# A minibinder against a bacterial reverse transcriptase-like protein

A phenylalanine set in a loop, between a pair of glutamates and a proline, marked the binding site on this bacterial reverse transcriptase-like protein. Nearby leucines extended the nonpolar surface, which an 80-residue helical minibinder was modelled to cover. All structures and binding effects described here were computed, and none was measured in the laboratory.

Target sequence: MSRIVKDSKVLGGKPHIRGTKIPCELILELLASGNSFKEICEEFPKITEEDIQATLSYALDLMKRETIPLPVPKKGLVIYIDGASRGNPGPAGVGVIIYDEKKKLVDELCEYIGKTTNNVAEYQALLIALERARSLGTETLTVYSDCELLVRQMAGEYRVKDRTLKDFYQKARGNLKNFKKVDIRHIARGRNKRADRLANKGINLKG

Starting binder sequence: MFKMLFAALDFFKKYISPSSAEEIERRLREMSAAGTPPDEEFFKLAVKKMPSQVLDVLEAFASQSKNPHMKEMGEFLKKR

Modelled complex:
């Protein structure tokens, strides 16, 4: 007889210790919080050391399946970025919108980035987008920006003369190496309204 | 008792709204700081803020504890 059972009436079928309705995940949370086997068994007499060991074995089996095979990463992301400032320089914010390859919304970000120029805000938006895409585990991505200067500089078509922008440019180029393919494209300002609204919202978050 | 209640709250947060989790956590911190056990007002808060299947787990957890205040919570939840 298994010590770990599933019942649809217990959190939609999450595994629990037989006869207790205590989810395995709750036992793991107690252990992770620094409670020992002994402390748990003394507090909950119906829970045995073997039940806790079975819980750990169940979790270990799940982890073995997860590592071979790994979860399939998203094939590609489509990202819209905008940087905004109120003055040049002035209070600035970034907006980032991330869709999956089926155009389903994955994430939205906005952030206050202090006082800076509009071009620096645009590059900061790119850096934030690349870091977020990296954490989401995508192999490829397309980034849309309404900042033609940024797009042409990243494509190698325009030279980066400004010392401050050059630092951001070099960081962005370095971050591209974390992906199999990154495609940075220009779009008209009228087609980037959502990212613009997020960037302006970011200015209001004053951090 | 409060150490295990806070650990259990970390588990339950996955099933309740952030605002509900914050209110429950605030109440637990207040009681912990005052050295007072969870009372009927806390039990009523849990019933109000948590879904039925989550309350079933909390009831089972509380009822199986040797701590008399946890057992009191389990009995209250059983009668809900």
């Amino acid at each position: 007889m298994s010590r770990i059972v599933k019942d649809s009436k217990v959190l939609g079928g999450k595994p629990h210790i037989r006869g207790t309705k205590i989810p395995c995940e709750l036992i793991l949370e107690l252990l992770a919080s620094g409670n020992s086997f002994k402390e748990i068994c003394e507090e909950f007499p119906k829970i045995t050391e073997e039940d806790i060991q079975a819980t750990l074995s169940y979790a270990l089996d799940l982890m073995k399946r997860e590592t071979i095979p790994l979860p399939v990463p998203k094939k590609g992301l489509v990202i819209y970025i905008d940087g905004a400032s109120r003055g040049n320089p002035g209070p600035a914010g970034v907006g980032v919108i991330i869709y999956d390859e089926k155009k389903k919304l994955v994430d939205e970000l906005c952030e206050y980035i202090g006082k800076t120029t509009n071009n620096v805000a645009e590059y900061q938006a790119l850096l934030i987008a690349l870091e977020r895409a990296r954490s989401l585990g995508t192999e490829t991505l397309t980034v849309y920006s309404d900042c033609e200067l940024l797009v042409r500089q990243m494509a190698g078509e325009y030279r980066v003369k400004d010392r401050t922008l050059k630092d951001f440019y070099q960081k962005a180029r370095g971050n591209l190496k974390n992906f199999k393919k990154v495609d940075i494209r220009h779009i008209a300002r009228g087609r980037n309204k959502r990212a613009d609204r997020l960037a302006n919202k970011g200015i209001n978050l004053k951090g | 008792m409060f150490k295990m209640l806070f650990a259990a709250l970390d588990f339950f947060k996955k099933y309740i709204s952030p605002s509900s989790a914050e209110e429950i956590e605030r109440r637990l911190r207040e009681m912990s700081a005052a050295g007072t056990p969870p009372d009927e007002e806390f039990f009523k808060l849990a019933v109000k803020k948590m879904p039925s299947q989550v309350l079933d787990v909390l009831e089972a957890f509380a009822s199986q504890s040797k701590n008399p205040h946890m057992k009191e919570m389990g009995e209250f939840l059983k009668k809900r």

Every substitution was made in the binder. Each design was compared with the parent sequence, meaning the best one obtained up to that point.

## The target's Thr20 loop and Glu29

The first design had isoleucine in place of Ala60, which had only grazed target Thr20 and Lys21. With this substitution, the target was predicted to find the binder a far looser partner. No reliable pose emerged, suggesting that a branched hydrophobic side chain fitted poorly against this loop.

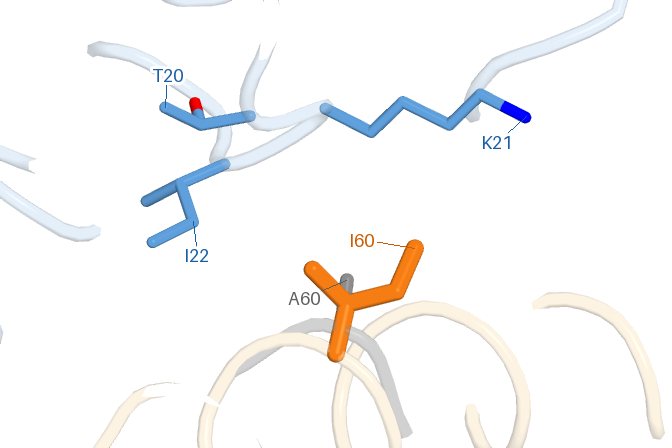
Isoleucine (orange) in place of Ala60 (gray), beside target Thr20, Lys21 and Ile22 (blue). The close-ups each come from a single predicted structure, whose polar contacts are dashed; the text counts only contacts that most of the models share.

The next had lysine in place of Asp10, which had lain against the like charge of target Glu29. This variant was predicted to gain affinity and became the parent sequence. Lys10 still packed against Glu29, without a salt bridge, so relief of charge repulsion was the likely reason.

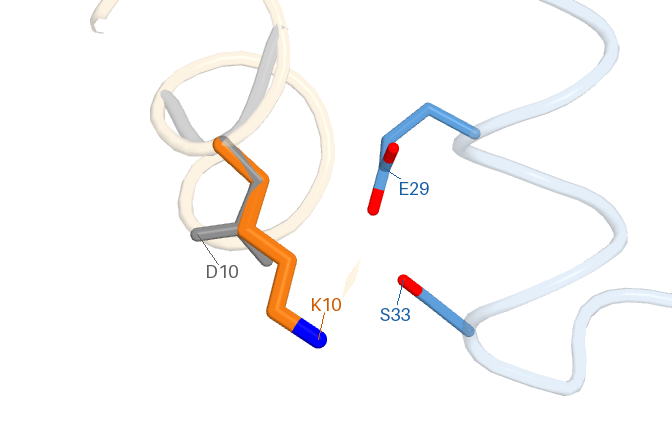
Lysine in place of Asp10, near target Glu29 and Ser33.

## The target surface around Leu30 and Phe44

One design combined phenylalanine in place of Met4, arginine in place of Lys49 and aspartate in place of Ala60. Met4 had packed against target Leu30, Asn35, Glu43 and Phe44; Lys49 had no steady contact. The binder bearing these substitutions was predicted to engage the target less tightly than the parent. Phe4 kept methionine's partners and Asp60 hydrogen-bonded to the backbone of target Lys21. However, the pose shifted, and binder Phe61 and Gln64 lost, respectively, packing on target Leu30 and a hydrogen bond to target Thr20, possibly offsetting the gain.

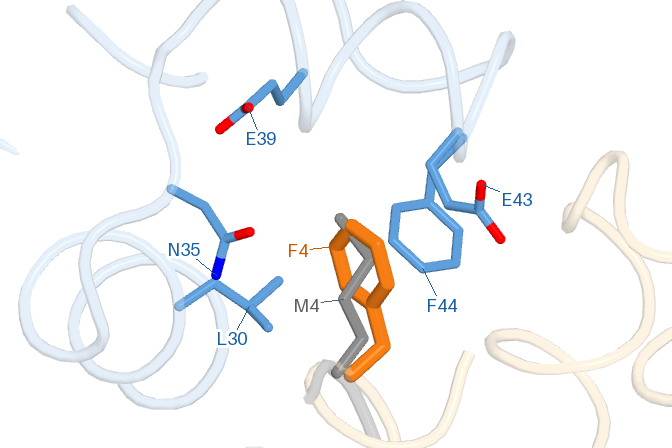
Phenylalanine in place of Met4, with target Leu30, Asn35, Glu43 and Phe44.

Tyrosine in place of Phe11, methionine in place of Phe61 and tyrosine in place of Ser65 came next. Phe11 had covered target Leu11, Pro23, Glu25, Leu26 and Glu29; Phe61, target Leu26, Leu30 and Phe44; and Ser65 had hydrogen-bonded to target Glu43. The result was a far looser predicted binder, with no dependable pose. A buried hydroxyl, a lost ring or crowding at position 65 could each have contributed.

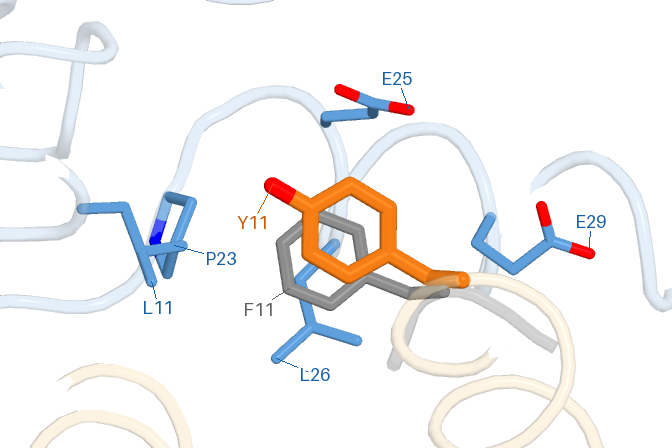
Tyrosine in place of Phe11, with target Leu11, Pro23, Glu25, Leu26 and Glu29.

Another design had phenylalanine in place of Lys3, glutamate in place of Ala8 and glutamate in place of Phe61. Lys3 had hydrogen-bonded to the backbone of target Gly34, while Ala8 and Phe61 both bordered target Leu26. This form was predicted to grip far less tightly and could not be placed with confidence. Burying carboxylates against nonpolar residues was a plausible cost.

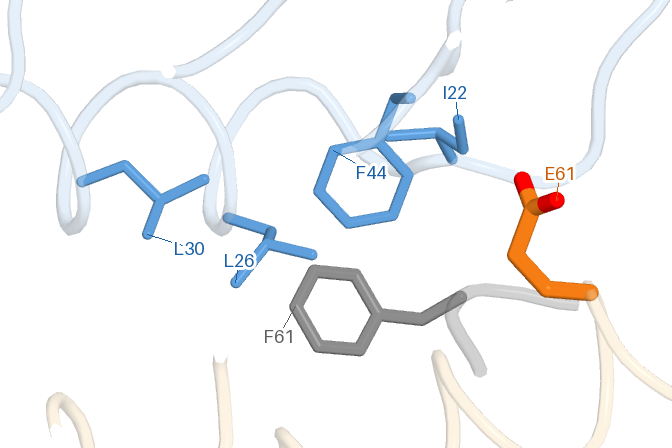
Glutamate in place of Phe61, facing target Ile22, Leu26, Leu30 and Phe44.

Arginine in place of Lys49 was then paired with phenylalanine in place of Ser52 and glycine in place of Asn67. Of the original residues, only Asn67 reached the target, brushing Glu43. Given these substitutions, the target was expected to find the binder a looser partner. The Gly67 backbone hydrogen-bonded to Glu43, but binder Gln53 lost its hold on target Leu11, perhaps disturbed by the neighbouring phenylalanine.

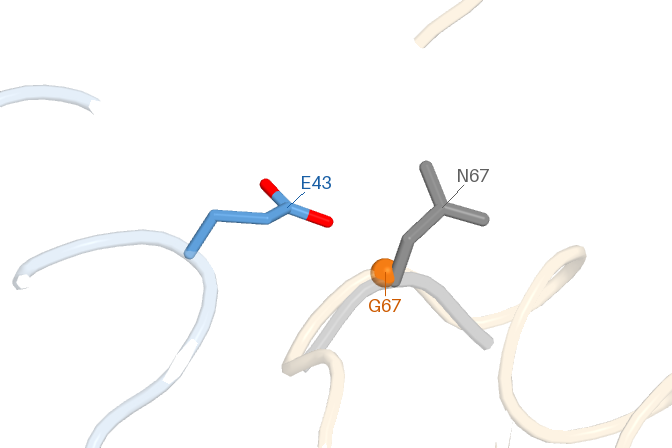
Glycine in place of Asn67, beside target Glu43.

The following design had serine in place of Met4, isoleucine in place of Val57 and histidine in place of Gln64. Met4 had rested on target Leu30 and Phe44, Val57 on target Leu11 and Pro23, and Gln64 on target Thr20 and Lys46. The variant was predicted to lose much of its affinity, and its pose was uncertain. Serine probably left methionine's space unfilled, although the substitutions could not be separated.

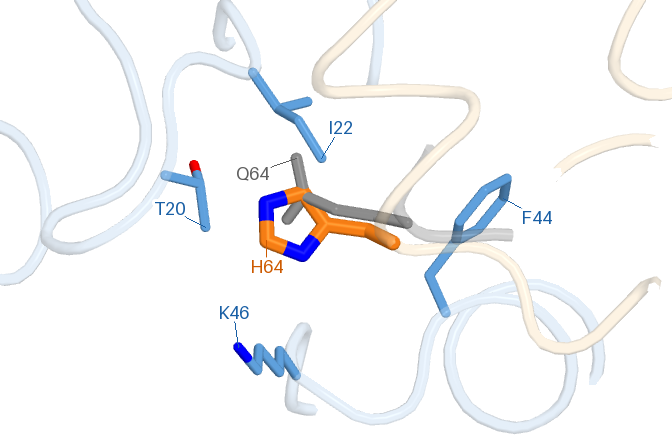
Histidine in place of Gln64, with target Thr20, Ile22, Phe44 and Lys46.

Alanine in place of Lys3, aspartate in place of Ser65 and alanine in place of Lys66 altered contacts with target Gly34, Glu43 and Glu42, respectively. The binder bearing them was predicted to engage far less tightly than the parent. No firm pose was found, but removing two positive charges and adding a negative one probably suited this acidic edge poorly.

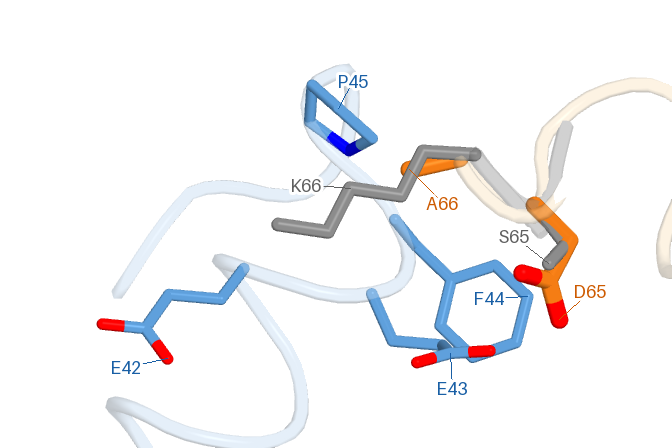
Aspartate in place of Ser65 and alanine in place of Lys66, along target Glu42 to Pro45.

Next came arginine in place of Met4, glycine in place of Lys66 and phenylalanine in place of Leu77. Met4 had covered target Leu30 and Phe44, Lys66 had shared a backbone hydrogen bond with target Glu43, and Leu77 had no steady contact. The resulting binder was far looser in the prediction and lacked a credible pose. Arginine may have brought charge onto nonpolar surface, and glycine may have loosened the binder's loop.

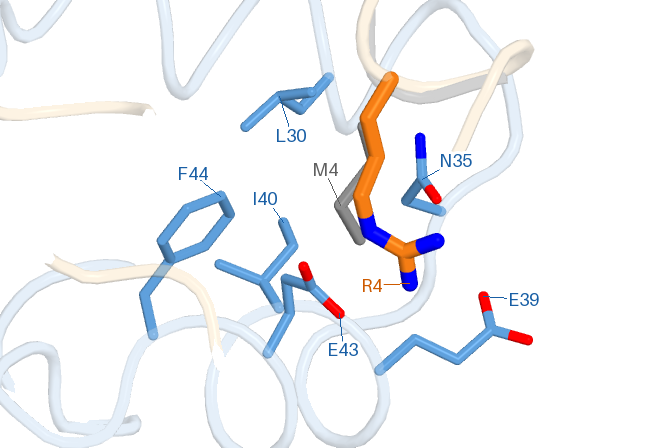
Arginine in place of Met4, among target Leu30, Asn35, Glu39, Glu43 and Phe44.

## The target surface around Leu11, Ile22 and Leu26

A further design had leucine in place of Phe11, tyrosine in place of Ile16 and arginine in place of Lys66. Phe11 had spanned target Leu11, Pro23 and the Glu25 helix, Ile16 had no steady partner, and Lys66 had touched target Glu42 and Glu43. This form was predicted to grip less tightly. The pose shifted; Arg66 gained a hydrogen bond to the Glu42 backbone and Tyr16 grazed target Phe168. The new leucine reached only target Glu25 and Leu26, suggesting that it was too small to replace the ring.

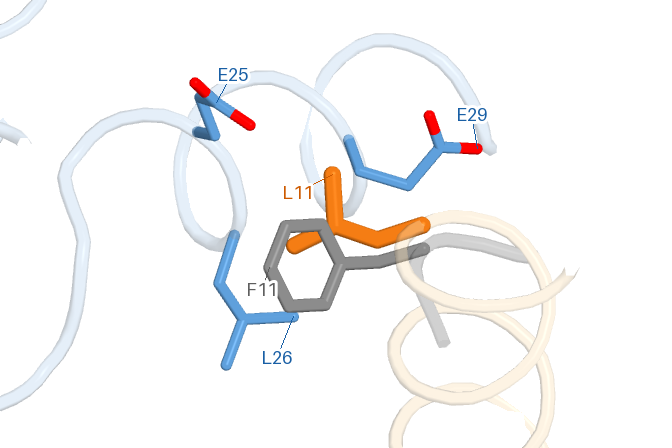
Leucine in place of Phe11, with target Glu25, Leu26 and Glu29.

Phenylalanine in place of Tyr15, tyrosine in place of Phe61 and leucine in place of Gln64 were introduced together. Tyr15 had touched target Leu11, Phe61 target Leu26, Leu30 and Phe44, and Gln64 had hydrogen-bonded to the backbone of target Thr20. With these in place, the target was predicted to find the binder a tighter partner, and all three were carried forward. Phe15 made no steady contact and Tyr61 kept only Phe44, while Leu64 packed on target Thr20, Ile22 and Lys46. Binder Lys3 and Asp56 formed salt bridges with target Glu39 and Lys21, respectively. These and the added nonpolar packing may have outweighed the lost contacts.

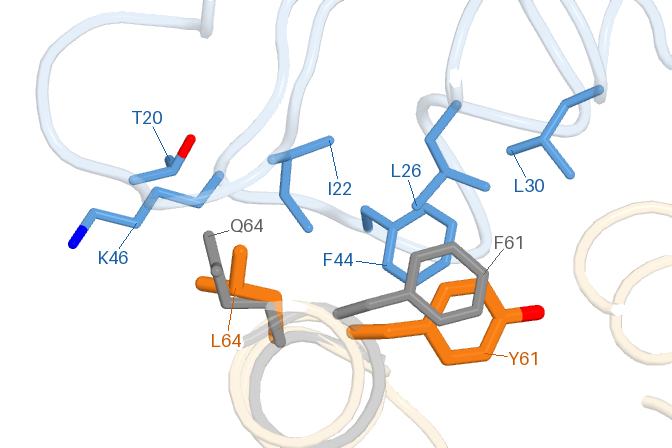
Leucine in place of Gln64 and tyrosine in place of Phe61, near target Thr20, Ile22, Leu26 and Phe44.

The new parent received leucine in place of Lys10, isoleucine in place of Phe11 and valine in place of Leu64. The original residues had met target Glu29, the Leu11–Pro23 patch and Ile22, respectively. The variant was predicted to lose affinity heavily, with no trustworthy pose. It had given up a complementary charge and shortened two packing side chains, any of which might have mattered.

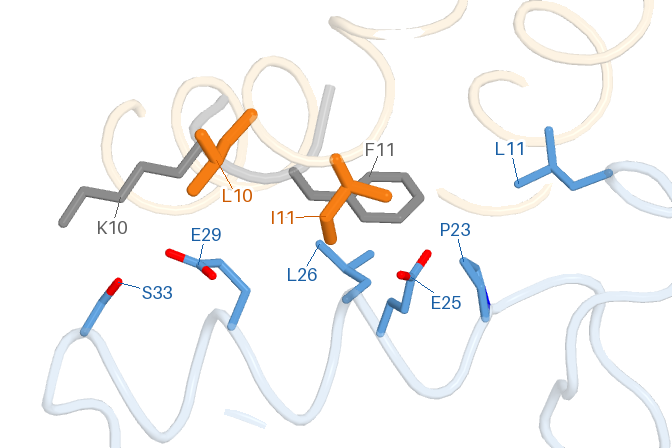
Isoleucine in place of Phe11 and leucine in place of Lys10, with target Leu11, Pro23, Leu26 and Glu29.

Another design had glycine in place of Ala8, histidine in place of Lys10 and glycine in place of Lys14. Ala8 had grazed target Leu26 and Leu30, Lys10 had touched target Glu29, and binder Lys14 had formed salt bridges with target Glu25 and Glu29. This binder was predicted to engage far less tightly than the parent and found no convincing pose. Lost charge pairing and a helix weakened by two glycines were both reasonable explanations.

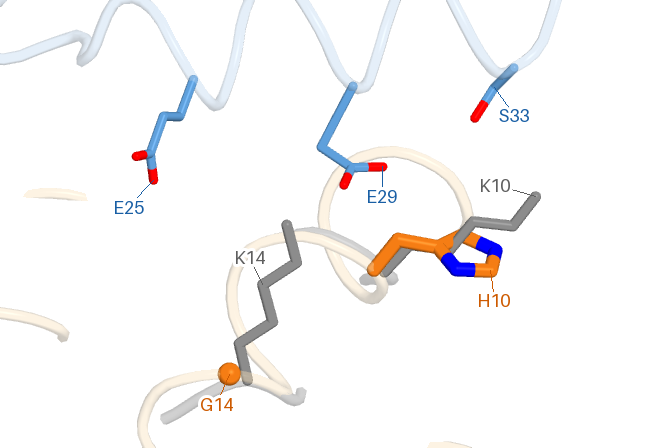
Histidine in place of Lys10 and glycine in place of Lys14, opposite target Glu25, Glu29 and Ser33.

Phenylalanine in place of Ala8, asparagine in place of Phe11 and arginine in place of Ala60 followed. Ala8 and Phe11 had bordered target Leu26, and Ala60 now packed on target Lys21 and Ile22. The result was a much looser predicted binder, without a reliable pose. Asparagine probably covered the nonpolar patch poorly, and either enlarged alanine site may have become crowded.

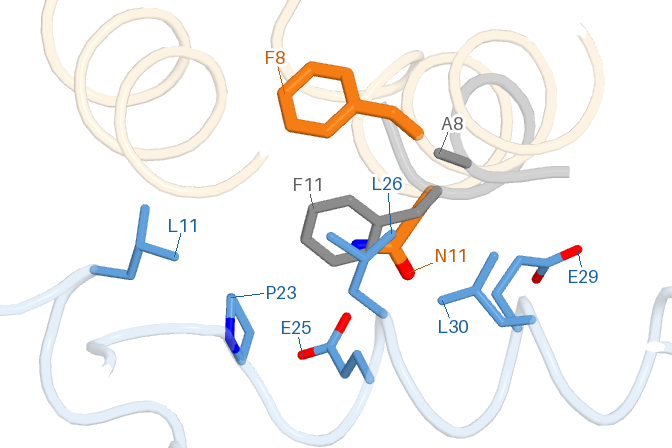
Asparagine in place of Phe11 and phenylalanine in place of Ala8, with target Leu11, Pro23, Leu26 and Leu30.

## The target's Phe44 patch and Leu11 and Lys21 loops

Phenylalanine in place of Met4 and aspartate in place of Ala60 returned, now with asparagine in place of Gln53. Met4 had lain among target Leu30, Phe44 and their neighbours, Ala60 against target Lys21 and Ile22, and Gln53 had hydrogen-bonded to the backbone of target Leu11 and Gly12. This form was predicted to grip more tightly and became the parent sequence.

Phe4 packed on target Leu30, Glu43 and Phe44, Asp60 hydrogen-bonded to the target's Lys21 backbone, and Asn53 kept only its packing on target Leu11. Binder Lys10 gained a salt bridge with target Glu29, while Asp56 lost its own. Phe4 and Asp60 had earlier appeared in a design predicted to be weaker, so their value apparently depended on the accompanying residues.

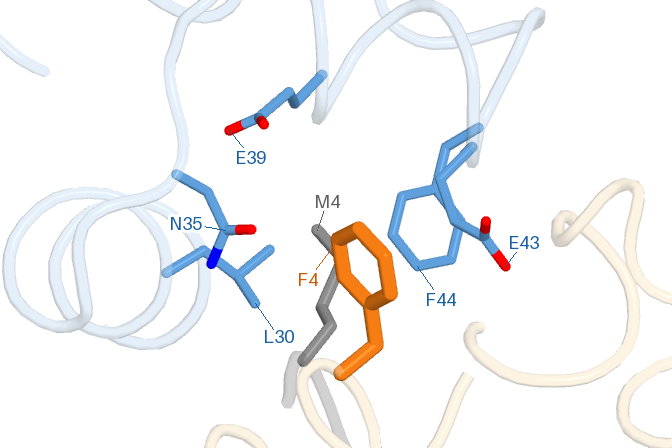
Phenylalanine in place of Met4, with target Leu30, Glu39, Glu43 and Phe44.

That parent was given asparagine in place of Phe4, glycine in place of Ser17 and phenylalanine in place of Asn53. Phe4 had covered target Leu30 and Phe44, Ser17 had no steady contact, and Asn53 had touched target Leu11. So altered, the binder was expected to be a far looser partner. Phe53 still met Leu11, and Asn4 hydrogen-bonded to target Asn35 and Glu43 but no longer reached Phe44. Binder Lys3 lost its bonds to target Asn35 and Glu39. The new hydrogen bonds seemed a poor exchange for these losses.

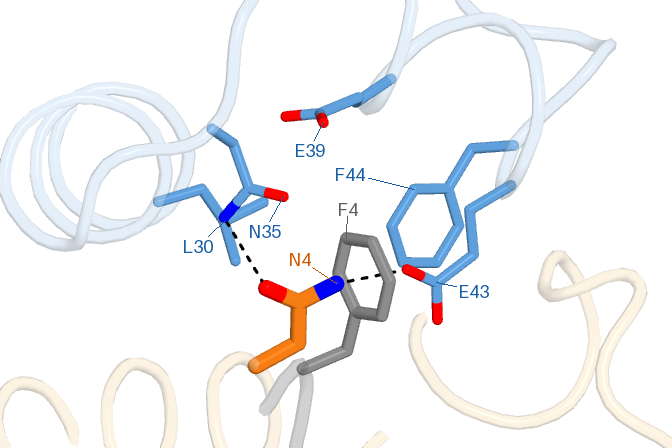
Asparagine in place of Phe4, with target Leu30, Asn35, Glu43 and Phe44.

Glutamate in place of Phe15, asparagine in place of Val57 and leucine in place of Asp60 were also combined. Phe15 and Val57 both now packed on target Leu11, and Asp60 bonded to target Lys21. The variant was predicted to lose affinity sharply and had no assured pose. Polar groups probably suited Leu11 poorly, and leucine could not supply aspartate's hydrogen bond.

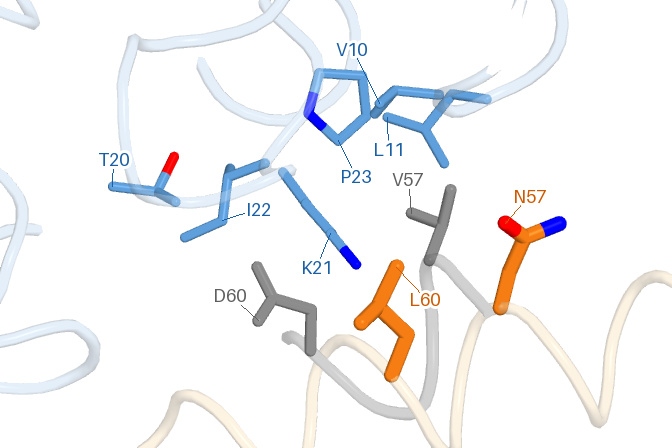
Leucine in place of Asp60 and asparagine in place of Val57, near target Leu11, Thr20, Lys21 and Pro23.

## What the predictions favored

The best design carried Phe4, Lys10, Phe15, Asn53, Asp60, Tyr61 and Leu64. It had a confidently modelled interface and far better predicted binding than the starting binder.

Final binder sequence: MFKFLFAALKFFKKFISPSSAEEIERRLREMSAAGTPPDEEFFKLAVKKMPSNVLDVLEDYASLSKNPHMKEMGEFLKKR

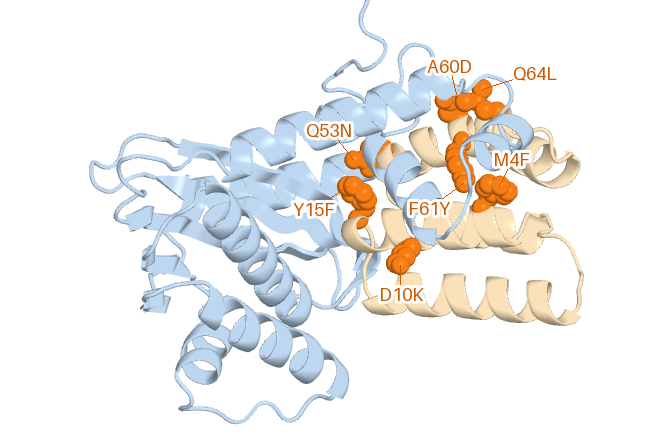
The final complex, with the target pale blue, the binder pale orange and the substituted side chains as orange spheres.

The predictions favored a nonpolar centre: methionine or phenylalanine at binder position 4 and an aromatic ring at 61 against target Phe44, Phe11 and Val57 over target Leu11 and Pro23, and Leu64 beside target Ile22. At the rim, they favored lysines at binder positions 3, 10, 14 and 66, facing target glutamates, with Ser65 bonding to target Glu43. Position 60 accommodated alanine or, in a suitable background, an aspartate bonded to the target's Lys21 backbone.

The predictions disfavored negative charge opposite target Glu29, polar residues in the nonpolar centre, smaller side chains at binder position 11, and isoleucine, leucine or arginine at 60. Only Lys10 and Ile60 were tested alone, so the other preferences remained inferences from combined substitutions.